# Changing an antibody against the Rieske iron-sulfur subunit

The target is the Rieske iron-sulfur subunit of a bacterial cytochrome bc1 complex.

Target sequence: MDTFLDEIRVFIQRKGNGYRAMSAVCTHLGCTVNPDEKAGEGFRCPCHGSVFDEDGRVLEGPAPAPLPCYAVSLARDGRLVVDRDRTVTADRYLMLDTASTDAEGEPA

Starting antibody Fv, with each chain numbered sequentially: VH: QVQLQQSGPELVKPGASVKISCKASGYTFTSSYMNWVKQRPGQGLEWIGRINPDNGGTNYSEKFKGKATLTADKSSSTAYMHLSSLTSVDSAVYFCARSRASRKDAGLMDYWGQGTSVTVSS VL: DILLTQSPAILSVSPGERVSLSCRASQSVVRYLHWYQQRTNGSPRPLIKYATESVSGIPSRFSGSGSGTDFTLNINSVESEDIADYFCQQDQYAEQTFGAGTKLELK

Structure prediction before any mutation:
Amino acid sequence: MDTFLDEIRVFIQRKGNGYRAMSAVCTHLGCTVNPDEKAGEGFRCPCHGSVFDEDGRVLEGPAPAPLPCYAVSLARDGRLVVDRDRTVTADRYLMLDTASTDAEGEPA
Amino acid sequence: QVQLQQSGPELVKPGASVKISCKASGYTFTSSYMNWVKQRPGQGLEWIGRINPDNGGTNYSEKFKGKATLTADKSSSTAYMHLSSLTSVDSAVYFCARSRASRKDAGLMDYWGQGTSVTVSS
Amino acid sequence: DILLTQSPAILSVSPGERVSLSCRASQSVVRYLHWYQQRTNGSPRPLIKYATESVSGIPSRFSGSGSGTDFTLNINSVESEDIADYFCQQDQYAEQTFGAGTKLELK
């Protein structure tokens, strides 16, 4: 799964043809979490040591809740658009394919 | 094959402490979390907390903060739970249970120890 | 804390019957709900992970369904070895919680 952090503190995650937006804001006290490069998967908060899996669930540390996910859509110009006002479950991906479908779905 | 072997039954007086061990074999001890779970008759299962044996990091249920202390010894592949200031409500069977820190199986307690009975009696 | 409510508390069955055990969460746990079996004097073992996925080595008569707040464990045709307690567990939140269990017993 490929993961990219943007300036609005949202990870864009790719799994096959599916895209998911996940908050990079730690649910403990709001620090920006980073990909956990040592573990090769998931995320780590530098402030108090919270650790999250790739689905944003808490593995370690003081964070009480998972990282929320946001709705993702495809703009007319082909850019991915994240709606931070619309929370979705971690299993909801925007599915893109060569037939230009805009359907939201779950990969595998 | 994964095995979790727990220490034997404990009979103790109120106010005492106990330390329960859980020896792991059949997998890389530091690659998974060790959870602890309490079971009283009629009360179901209660998660106490877990420890990452690789770095000693812990996560406790709020109910068990101050009651339980989790540690691990990498060299012996053994996790420990210390229970303090025991009262009658602490009488229970205590399980250790492995959960993998992998995305696929995170949070699933896939292998459990045989349980350790703790009886607090005056 | 996420409260998991299991029903019924006790279910009496005959071999060969199809049974369904319910687990309801006080708020959404998405699909991060697991089912465990515990035989008398035994340790729990997982049966179903992530609401619907079979754990390796578990008989195919066990299946799970549901998402969000309402979950079901199904046993297609109960065998005598299935007499046990069944627990659901969520891991969506840092505080792990279990249901109080359903006791499956013979008529």
């Amino acid at each position: 799964m490929d993961t990219f952090l943007d300036e609005i503190r949202v990870f864009i995650q790719r799994k096959g043809n599916g895209y998911r937006a996940m908050s990079a804001v730690c649910t403990h006290l709001g620090c920006t979490v980073n990909p956990d490069e040592k573990a090769g998967e998931g995320f780590r908060c530098p402030c108090h040591g919270s650790v999250f899996d790739e689905d944003g669930r808490v593995l370690e540390g003081p964070a009480p809740a998972p990282l929320p996910c946001y709705a993702v859509s495809l703009a007319r110009d082909g850019r991915l658009v994240v709606d931070r006002d619309r929370t979705v479950t971690a299993d909801r991906y925007l599915m893109l394919d060569t037939a230009s479908t805009d359907a939201e779905g779950e990969p595998a | 094959q994964v095995q979790l072997q727990q220490s034997g039954p404990e009979l103790v007086k109120p106010g005492a402490s106990v330390k329960i061990s859980c020896k792991a074999s059949g997998y890389t001890f530091t690659s998974s979390y060790m959870n602890w779970v309490k079971q009283r008759p009629g009360q179901g299962l209660e998660w106490i907390g877990r420890i990452n044996p690789d770095n000693g990091g812990t996560n406790y249920s709020e109910k068990f903060k101050g009651k339980a202390t989790l540690t691990a010894d990498k060299s012996s592949s053994t996790a420990y739970m210390h229970l303090s200031s025991l009262t009658s409500v602490d009488s229970a069977v205590y399980f250790c249970a492995r959960s993998r820190a992998s995305r696929k199986d995170a949070g699933l307690m896939d292998y459990w120890g045989q349980g350790t009975s703790v009886t607090v009696s005056s | 804390d996420i409260l998991l409510t299991q029903s019924p508390a006790i279910l009496s069955v005959s071999p060969g019957e199809r049974v369904s055990l319910s687990c309801r969460a006080s708020q959404s746990v998405v699909r991060y709900l697991h089912w465990y079996q515990q035989r008398t004097n035994g340790s729990p073992r997982p049966l179903i992970k992530y609401a619907t996925e079979s754990v390796s080595g578990i008989p195919s008569r066990f299946s799970g369904s549901g998402s969000g707040t309402d979950f079901t464990l199904n046993i297609n045709s109960v065998e005598s070895e299935d007499i046990a307690d069944y627990f659901c567990q969520q891991d969506q939140y840092a505080e792990q919680t279990f249901g109080a269990g359903t006791k499956l017993e013979l008529k």

All structures and binding changes here are computed, not measured.

## Trial 1

Do heavy Ser102Thr, heavy Arg103Tyr and light Tyr32Arg improve binding?

Result: No, predicted binding is worse than for the parent, here the starting antibody.

The variant has no reliable pose. In the parent, heavy Ser102 makes no steady contact and heavy Arg103 grazes target Glu41 and Arg57. Light Tyr32 hydrogen-bonds to target Asp55 and rests against Arg57, so arginine there might be repelled.

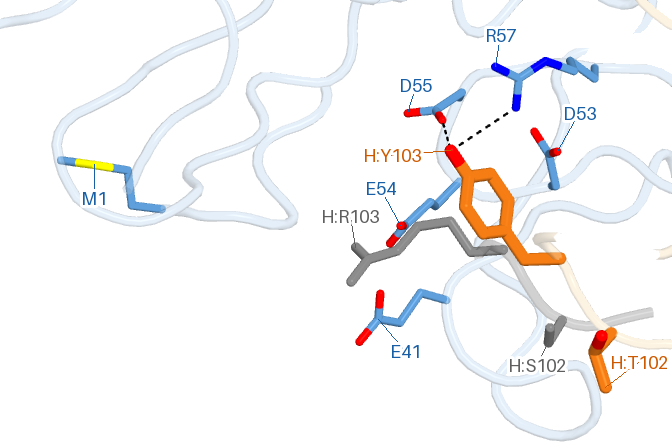
Heavy Arg103Tyr and Ser102Thr near target Glu41 and Arg57, with old side chains gray, new ones orange and target residues blue. Here and below, any dashes link polar atoms that lie close in one sampled model; only those that persist from model to model count as bonds in the text.

## Trial 2

Would light Tyr93Trp leave binding unaffected?

Result: Yes, predicted binding is essentially unaffected.

Either ring in this CDR-L3 position lies against target Ala65 and Pro66, a small nonpolar surface suited to aromatic side chains. The parent stays.

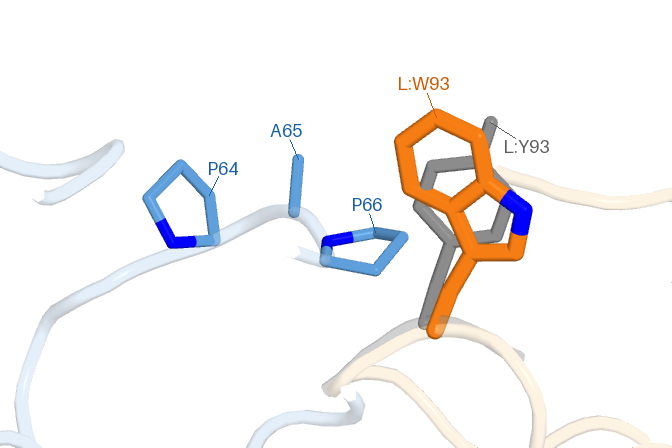
Light Tyr93Trp beside target Pro64, Ala65 and Pro66.

## Trial 3

Does heavy Thr58Ser tend to improve or spoil binding?

Result: It seems to do neither in the prediction.

Threonine only brushes target Gly61, while serine forms a backbone-to-backbone hydrogen bond with it. That bond needs no particular side chain, and the change is not kept.

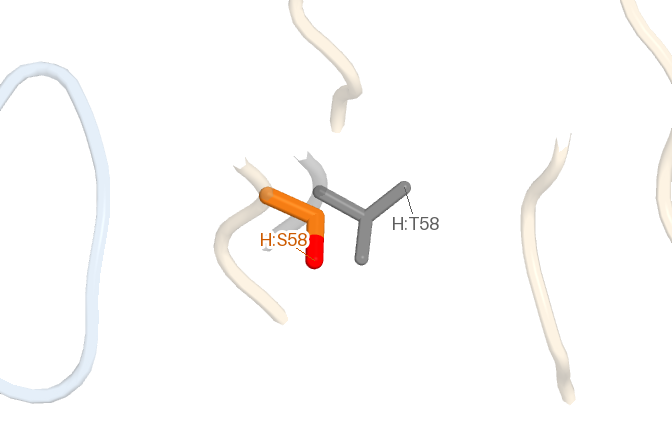
Heavy Thr58Ser, with no target residue close enough to draw.

## Trial 4

What is the likely effect of heavy Asn55Lys, heavy Thr58Gln and light Tyr32Lys?

Result: A predicted loss in binding.

No dependable pose emerges. The two heavy positions had only marginal contacts, with target Glu60 and Gly61. A positive charge again replaces light Tyr32 beside target Arg57, which is suspicious but not tested alone.

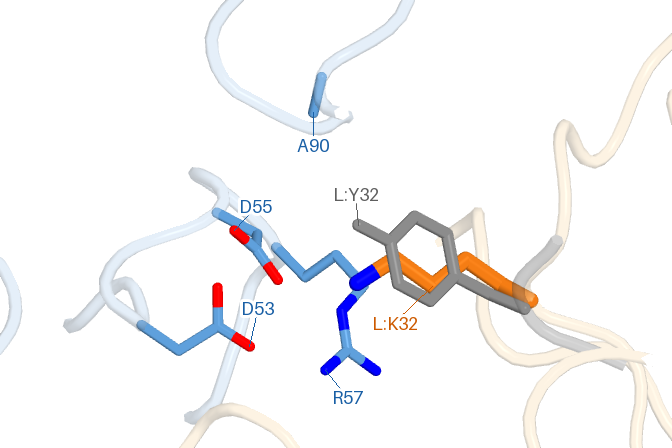
Light Tyr32Lys, laid onto the parent's pose, near target Asp55 and Arg57.

## Trial 5

Do heavy Asn55Lys, heavy Ala101Val and light Asp91Trp weaken binding?

Result: Yes, predicted binding is far weaker.

The variant cannot be placed with confidence. The heavy positions had little or no contact, whereas light Asp91 formed a salt bridge with target Arg57. Tryptophan cannot supply that charge, making it the likeliest cause.

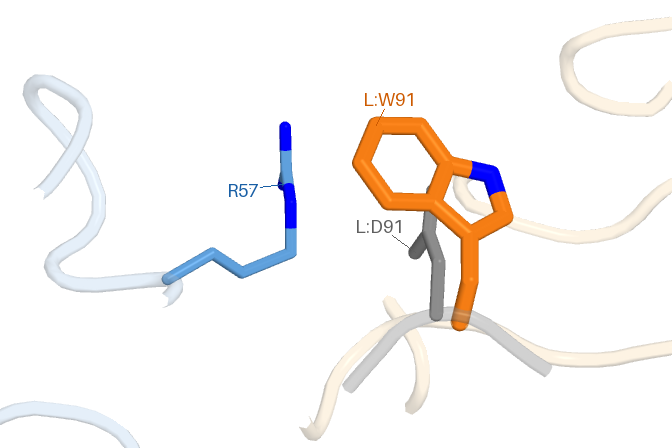
Light Asp91Trp beside target Arg57.

## Trial 6

Does light Gln92Tyr improve binding?

Result: Yes, predicted binding goes up, and this becomes the parent.

Glutamine lay against target Pro66 alone, but tyrosine also reaches Arg57. Its flat ring plausibly suits both the proline ring and arginine's planar tip. Heavy Arg103 also gains a salt bridge with target Glu41 and a backbone hydrogen bond to Arg57.

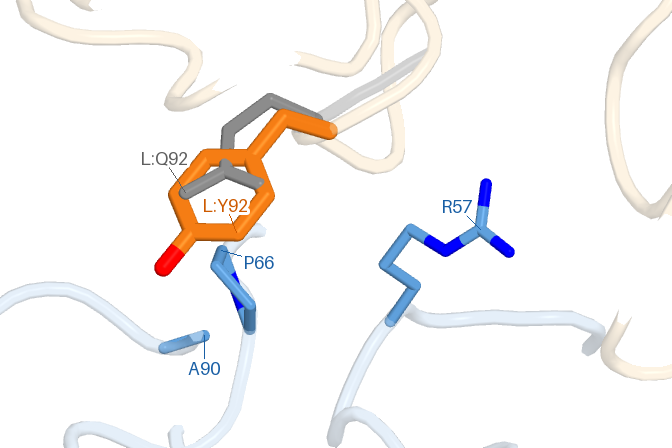
Light Gln92Tyr near target Arg57, Pro66 and Ala90.

## Trial 7

Would light Tyr93Trp leave this new parent's binding unaffected?

Result: No, binding is predicted to rise, and the change is kept.

Tryptophan covers the same target Ala65 and Pro66. Meanwhile, heavy Arg50, Asn52 and Arg103 lose contacts with target Val58, Glu60 and Glu41 respectively, so the contacts do not explain the gain. The larger ring may fit better now that light Tyr92 is its neighbor.

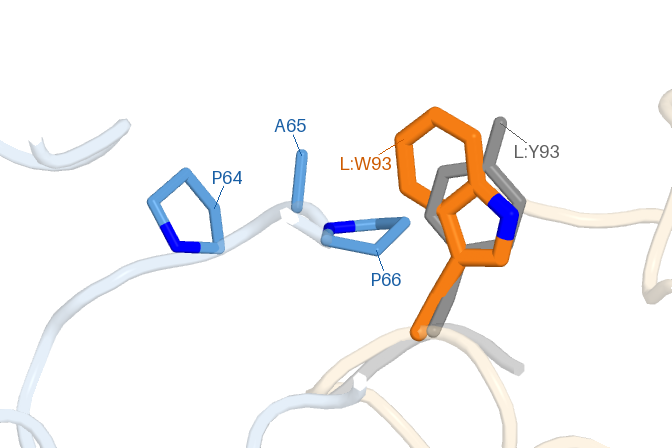
Light Tyr93Trp against target Pro64, Ala65 and Pro66.

## Trial 8

Does heavy Arg50Glu tend to improve or spoil binding?

Result: It spoils predicted binding badly.

This CDR-H2 arginine donated a hydrogen bond to the backbone of target Leu59, and the variant has no reliable pose. Glutamate cannot donate that bond, and its charge probably sits poorly near target Glu60.

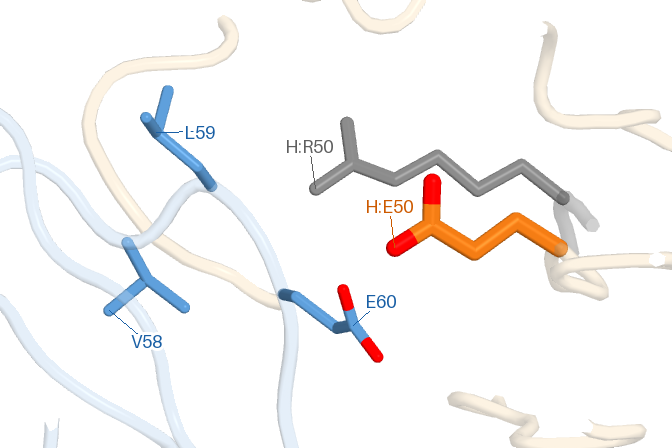
Heavy Arg50Glu near target Val58, Leu59 and Glu60.

## Trial 9

What is the likely effect of heavy Gly57Asn, heavy Thr58Ile and light Gln96His?

Result: A predicted gain, and all three are carried forward.

None of the old residues made steady contact. Heavy Asn57 now lies against target Glu60 and hydrogen-bonds to the Gly61 backbone, while the other two still make none. The new amide is a plausible contributor, though its effect is not isolated.

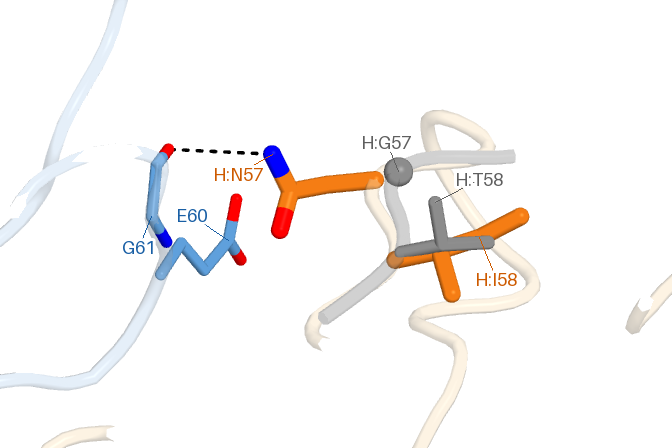
Heavy Gly57Asn and Thr58Ile near target Glu60 and Gly61.

## Trial 10

Do heavy Asn55Lys, light Ser28Thr and light Arg31Ser weaken binding?

Result: Yes, predicted binding is much weaker.

Heavy position 55 trades a hydrogen bond to target Glu60 for a positive charge near target Arg44. Light position 31 loses its slight contact with target Asp55, while light Thr28 sits more closely against target Thr89 than serine did. This trial alone cannot divide the blame.

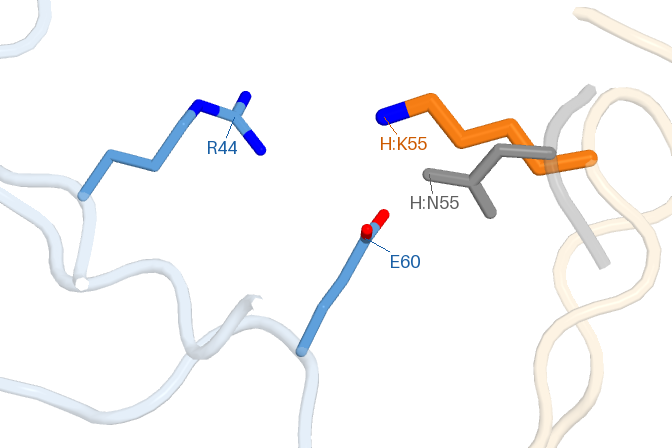
Heavy Asn55Lys near target Arg44 and Glu60.

## Trial 11

Does light Arg31Ser alone improve binding?

Result: No, it is predicted to bind worse.

In the parent, this CDR-L1 arginine only grazes target Asp55, and serine makes no steady contact. The pair formed a salt bridge in the starting design, so their opposite charges probably help even when loosely paired.

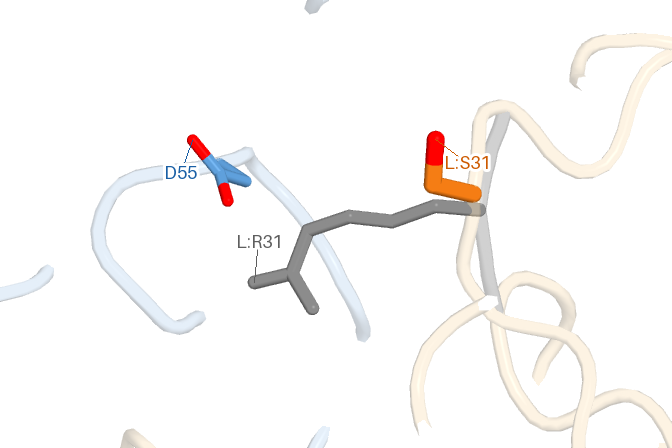
Light Arg31Ser near target Asp55.

## Trial 12

Would heavy Asn55Lys alone leave binding unaffected?

Result: Yes, predicted binding is about the same, and the parent stays.

Lysine replaces the hydrogen bond to target Glu60 with a salt bridge but approaches target Arg44, so attraction and repulsion may cancel. Neither this change nor light Arg31Ser alone reproduces the large loss in trial 10.

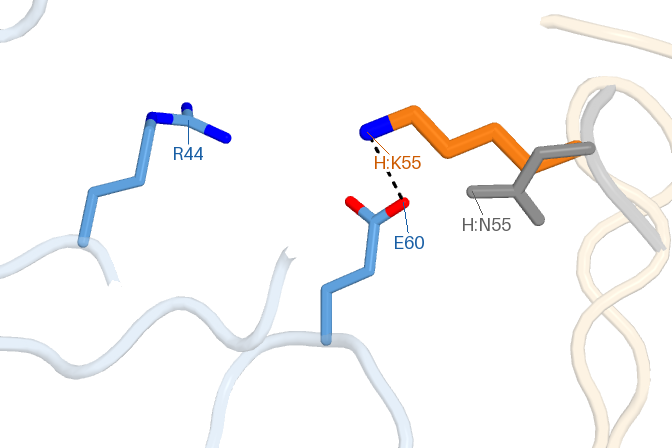
Heavy Asn55Lys near target Arg44 and Glu60, with the parent laid onto the new pose.

## Trial 13

Does light Asp91Gly tend to improve or spoil binding?

Result: It severely spoils predicted binding.

The salt bridge to target Arg57 disappears, as do hydrogen bonds from heavy Tyr33 to target Glu60 and light Ala94 to target Pro64. Together with trial 5, this suggests the aspartate's charge anchors the wider interface.

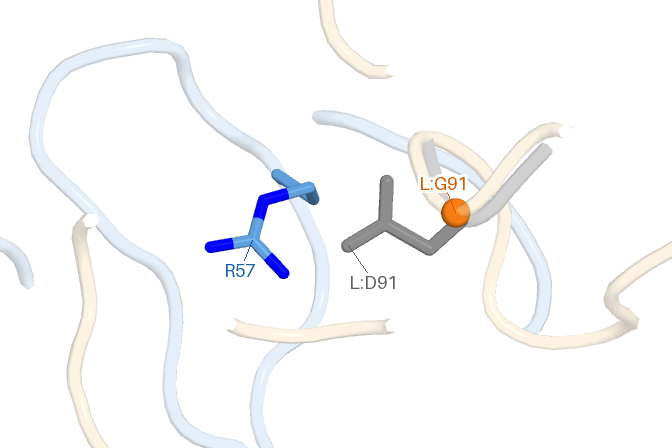
Light Asp91Gly beside target Arg57.

## Trial 14

What is the likely effect of heavy Ser31Asp, heavy Ala101Leu and light Ser28Thr?

Result: A predicted gain, making this the parent.

Heavy position 31 makes no steady contact either way, and heavy Leu101 just reaches target Glu60. Light Ser28 only brushed target Thr89, whereas threonine, with its hydroxyl and extra methyl, both hydrogen-bonds and packs there. Light Tyr92 also settles against target Asp55. No single change can be credited.

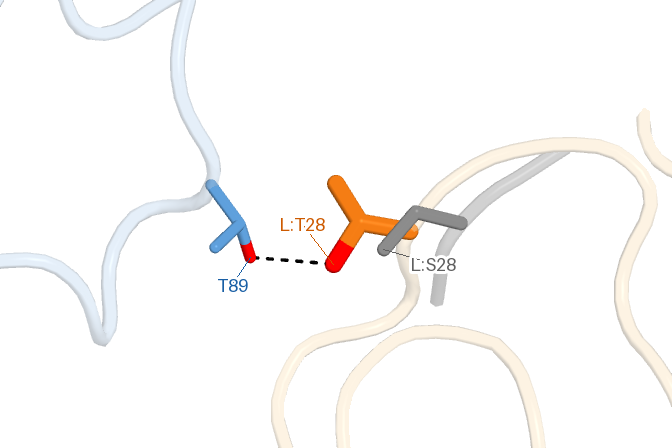
Light Ser28Thr beside target Thr89.

## Trial 15

Does heavy Asn55Lys weaken this parent's binding?

Result: No, predicted binding is about unchanged, and the parent stays.

This time lysine makes no steady contact. Heavy positions 52 and 55 lose hydrogen bonds to target Glu60 while heavy Asn57 gains one, suggesting that these CDR-H2 neighbors can partly cover for each other.

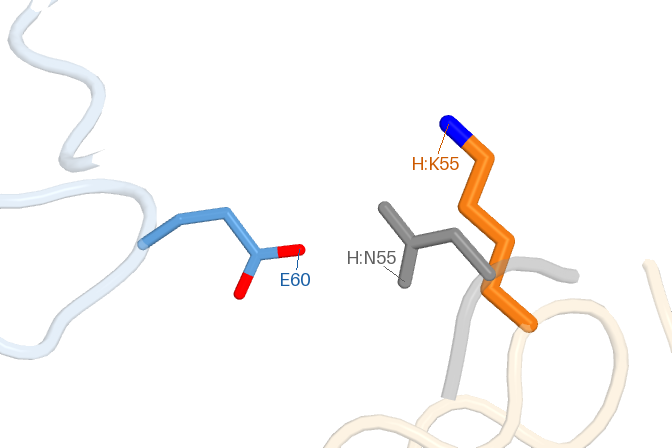
Heavy Asn55Lys near target Glu60.

## Trial 16

Do heavy Asn52Gln, heavy Ala106Gly and light Tyr32Trp improve binding?

Result: No, predicted binding is far worse.

The longer heavy Gln52 loses asparagine's hydrogen bond to target Glu60. Light Trp32 still rests on target Asp55 and Arg57 but lacks tyrosine's hydrogen bond to Asp55. Heavy Gly106 gains a backbone bond to Arg57, which alanine only grazed.

Heavy Tyr33, Arg50 and Asn55 also lose their bonds to target Leu59 or Glu60. The combination appears to unsettle the polar network.

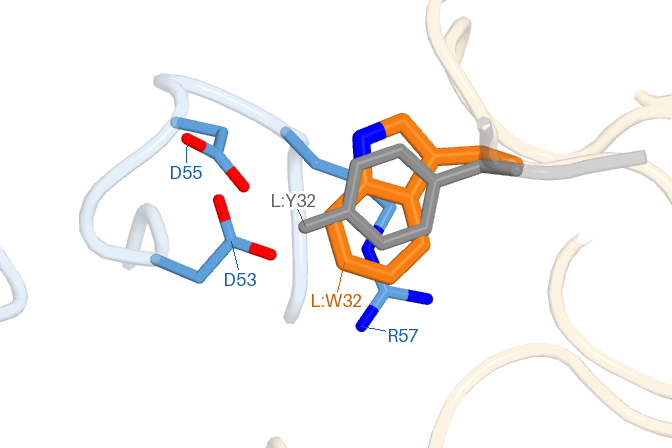
Light Tyr32Trp near target Asp53, Asp55 and Arg57.

## Trial 17

Would light Tyr92Trp leave binding unaffected?

Result: No, binding is predicted to drop.

Tryptophan keeps the packing against target Asp55, Arg57 and Pro66 and adds Ala90, but loses hydrogen bonds to the Asp55 and Val58 backbones. Light Thr28 also loses its bond to target Thr89. Extra bulk apparently cannot replace tyrosine's polar fit.

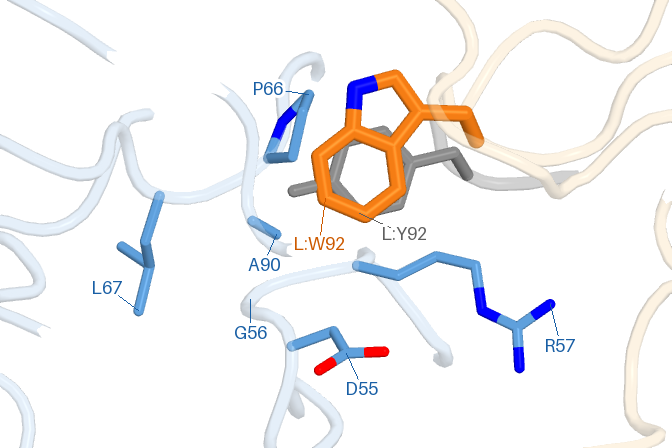
Light Tyr92Trp among target Asp55, Arg57, Pro66 and Ala90.

## The best design

The design from trial 14 is the best overall, with a confidently modelled interface and far better predicted binding than the start. It carries heavy Ser31Asp, Gly57Asn, Thr58Ile and Ala101Leu, and light Ser28Thr, Gln92Tyr, Tyr93Trp and Gln96His.

Final sequence: VH: QVQLQQSGPELVKPGASVKISCKASGYTFTDSYMNWVKQRPGQGLEWIGRINPDNGNINYSEKFKGKATLTADKSSSTAYMHLSSLTSVDSAVYFCARSRLSRKDAGLMDYWGQGTSVTVSS VL: DILLTQSPAILSVSPGERVSLSCRASQTVVRYLHWYQQRTNGSPRPLIKYATESVSGIPSRFSGSGSGTDFTLNINSVESEDIADYFCQQDYWAEHTFGAGTKLELK

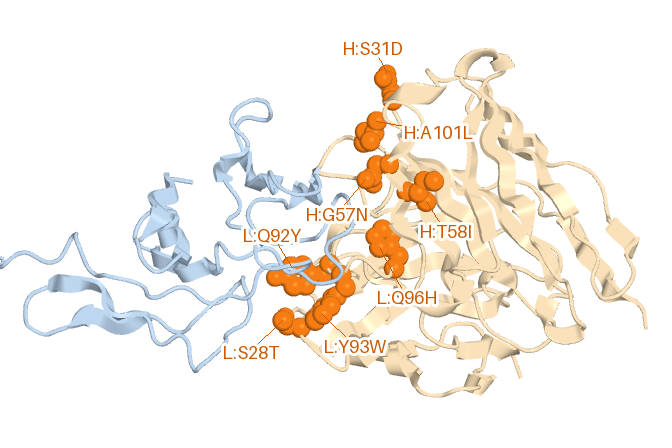
The final complex, with the target pale blue, the binder pale orange and changed side chains as orange spheres.

## What this target wants

Around target Asp55 and Arg57, the predictions favor complementary charges from light Arg31 and Asp91, and tyrosines that both pack and hydrogen-bond at light 32 and 92. Target Ala65 and Pro66 suit an aromatic at light 93, with tryptophan preferred once light Tyr92 is present.

Around target Leu59, Glu60 and Gly61, they favor hydrogen-bond donors: heavy Arg50, Tyr33 and the CDR-H2 asparagines, although heavy 55 tolerates lysine. Light Thr28 against target Thr89 and heavy Arg103 bridging to target Asp36 complete the modelled interface, though neither was tested alone.

The predictions argue against removing the charge at light 31 or 91, reversing it at heavy 50, or putting tryptophan at light 92. Every replacement of light Tyr32 also fared worse, though always alongside other changes.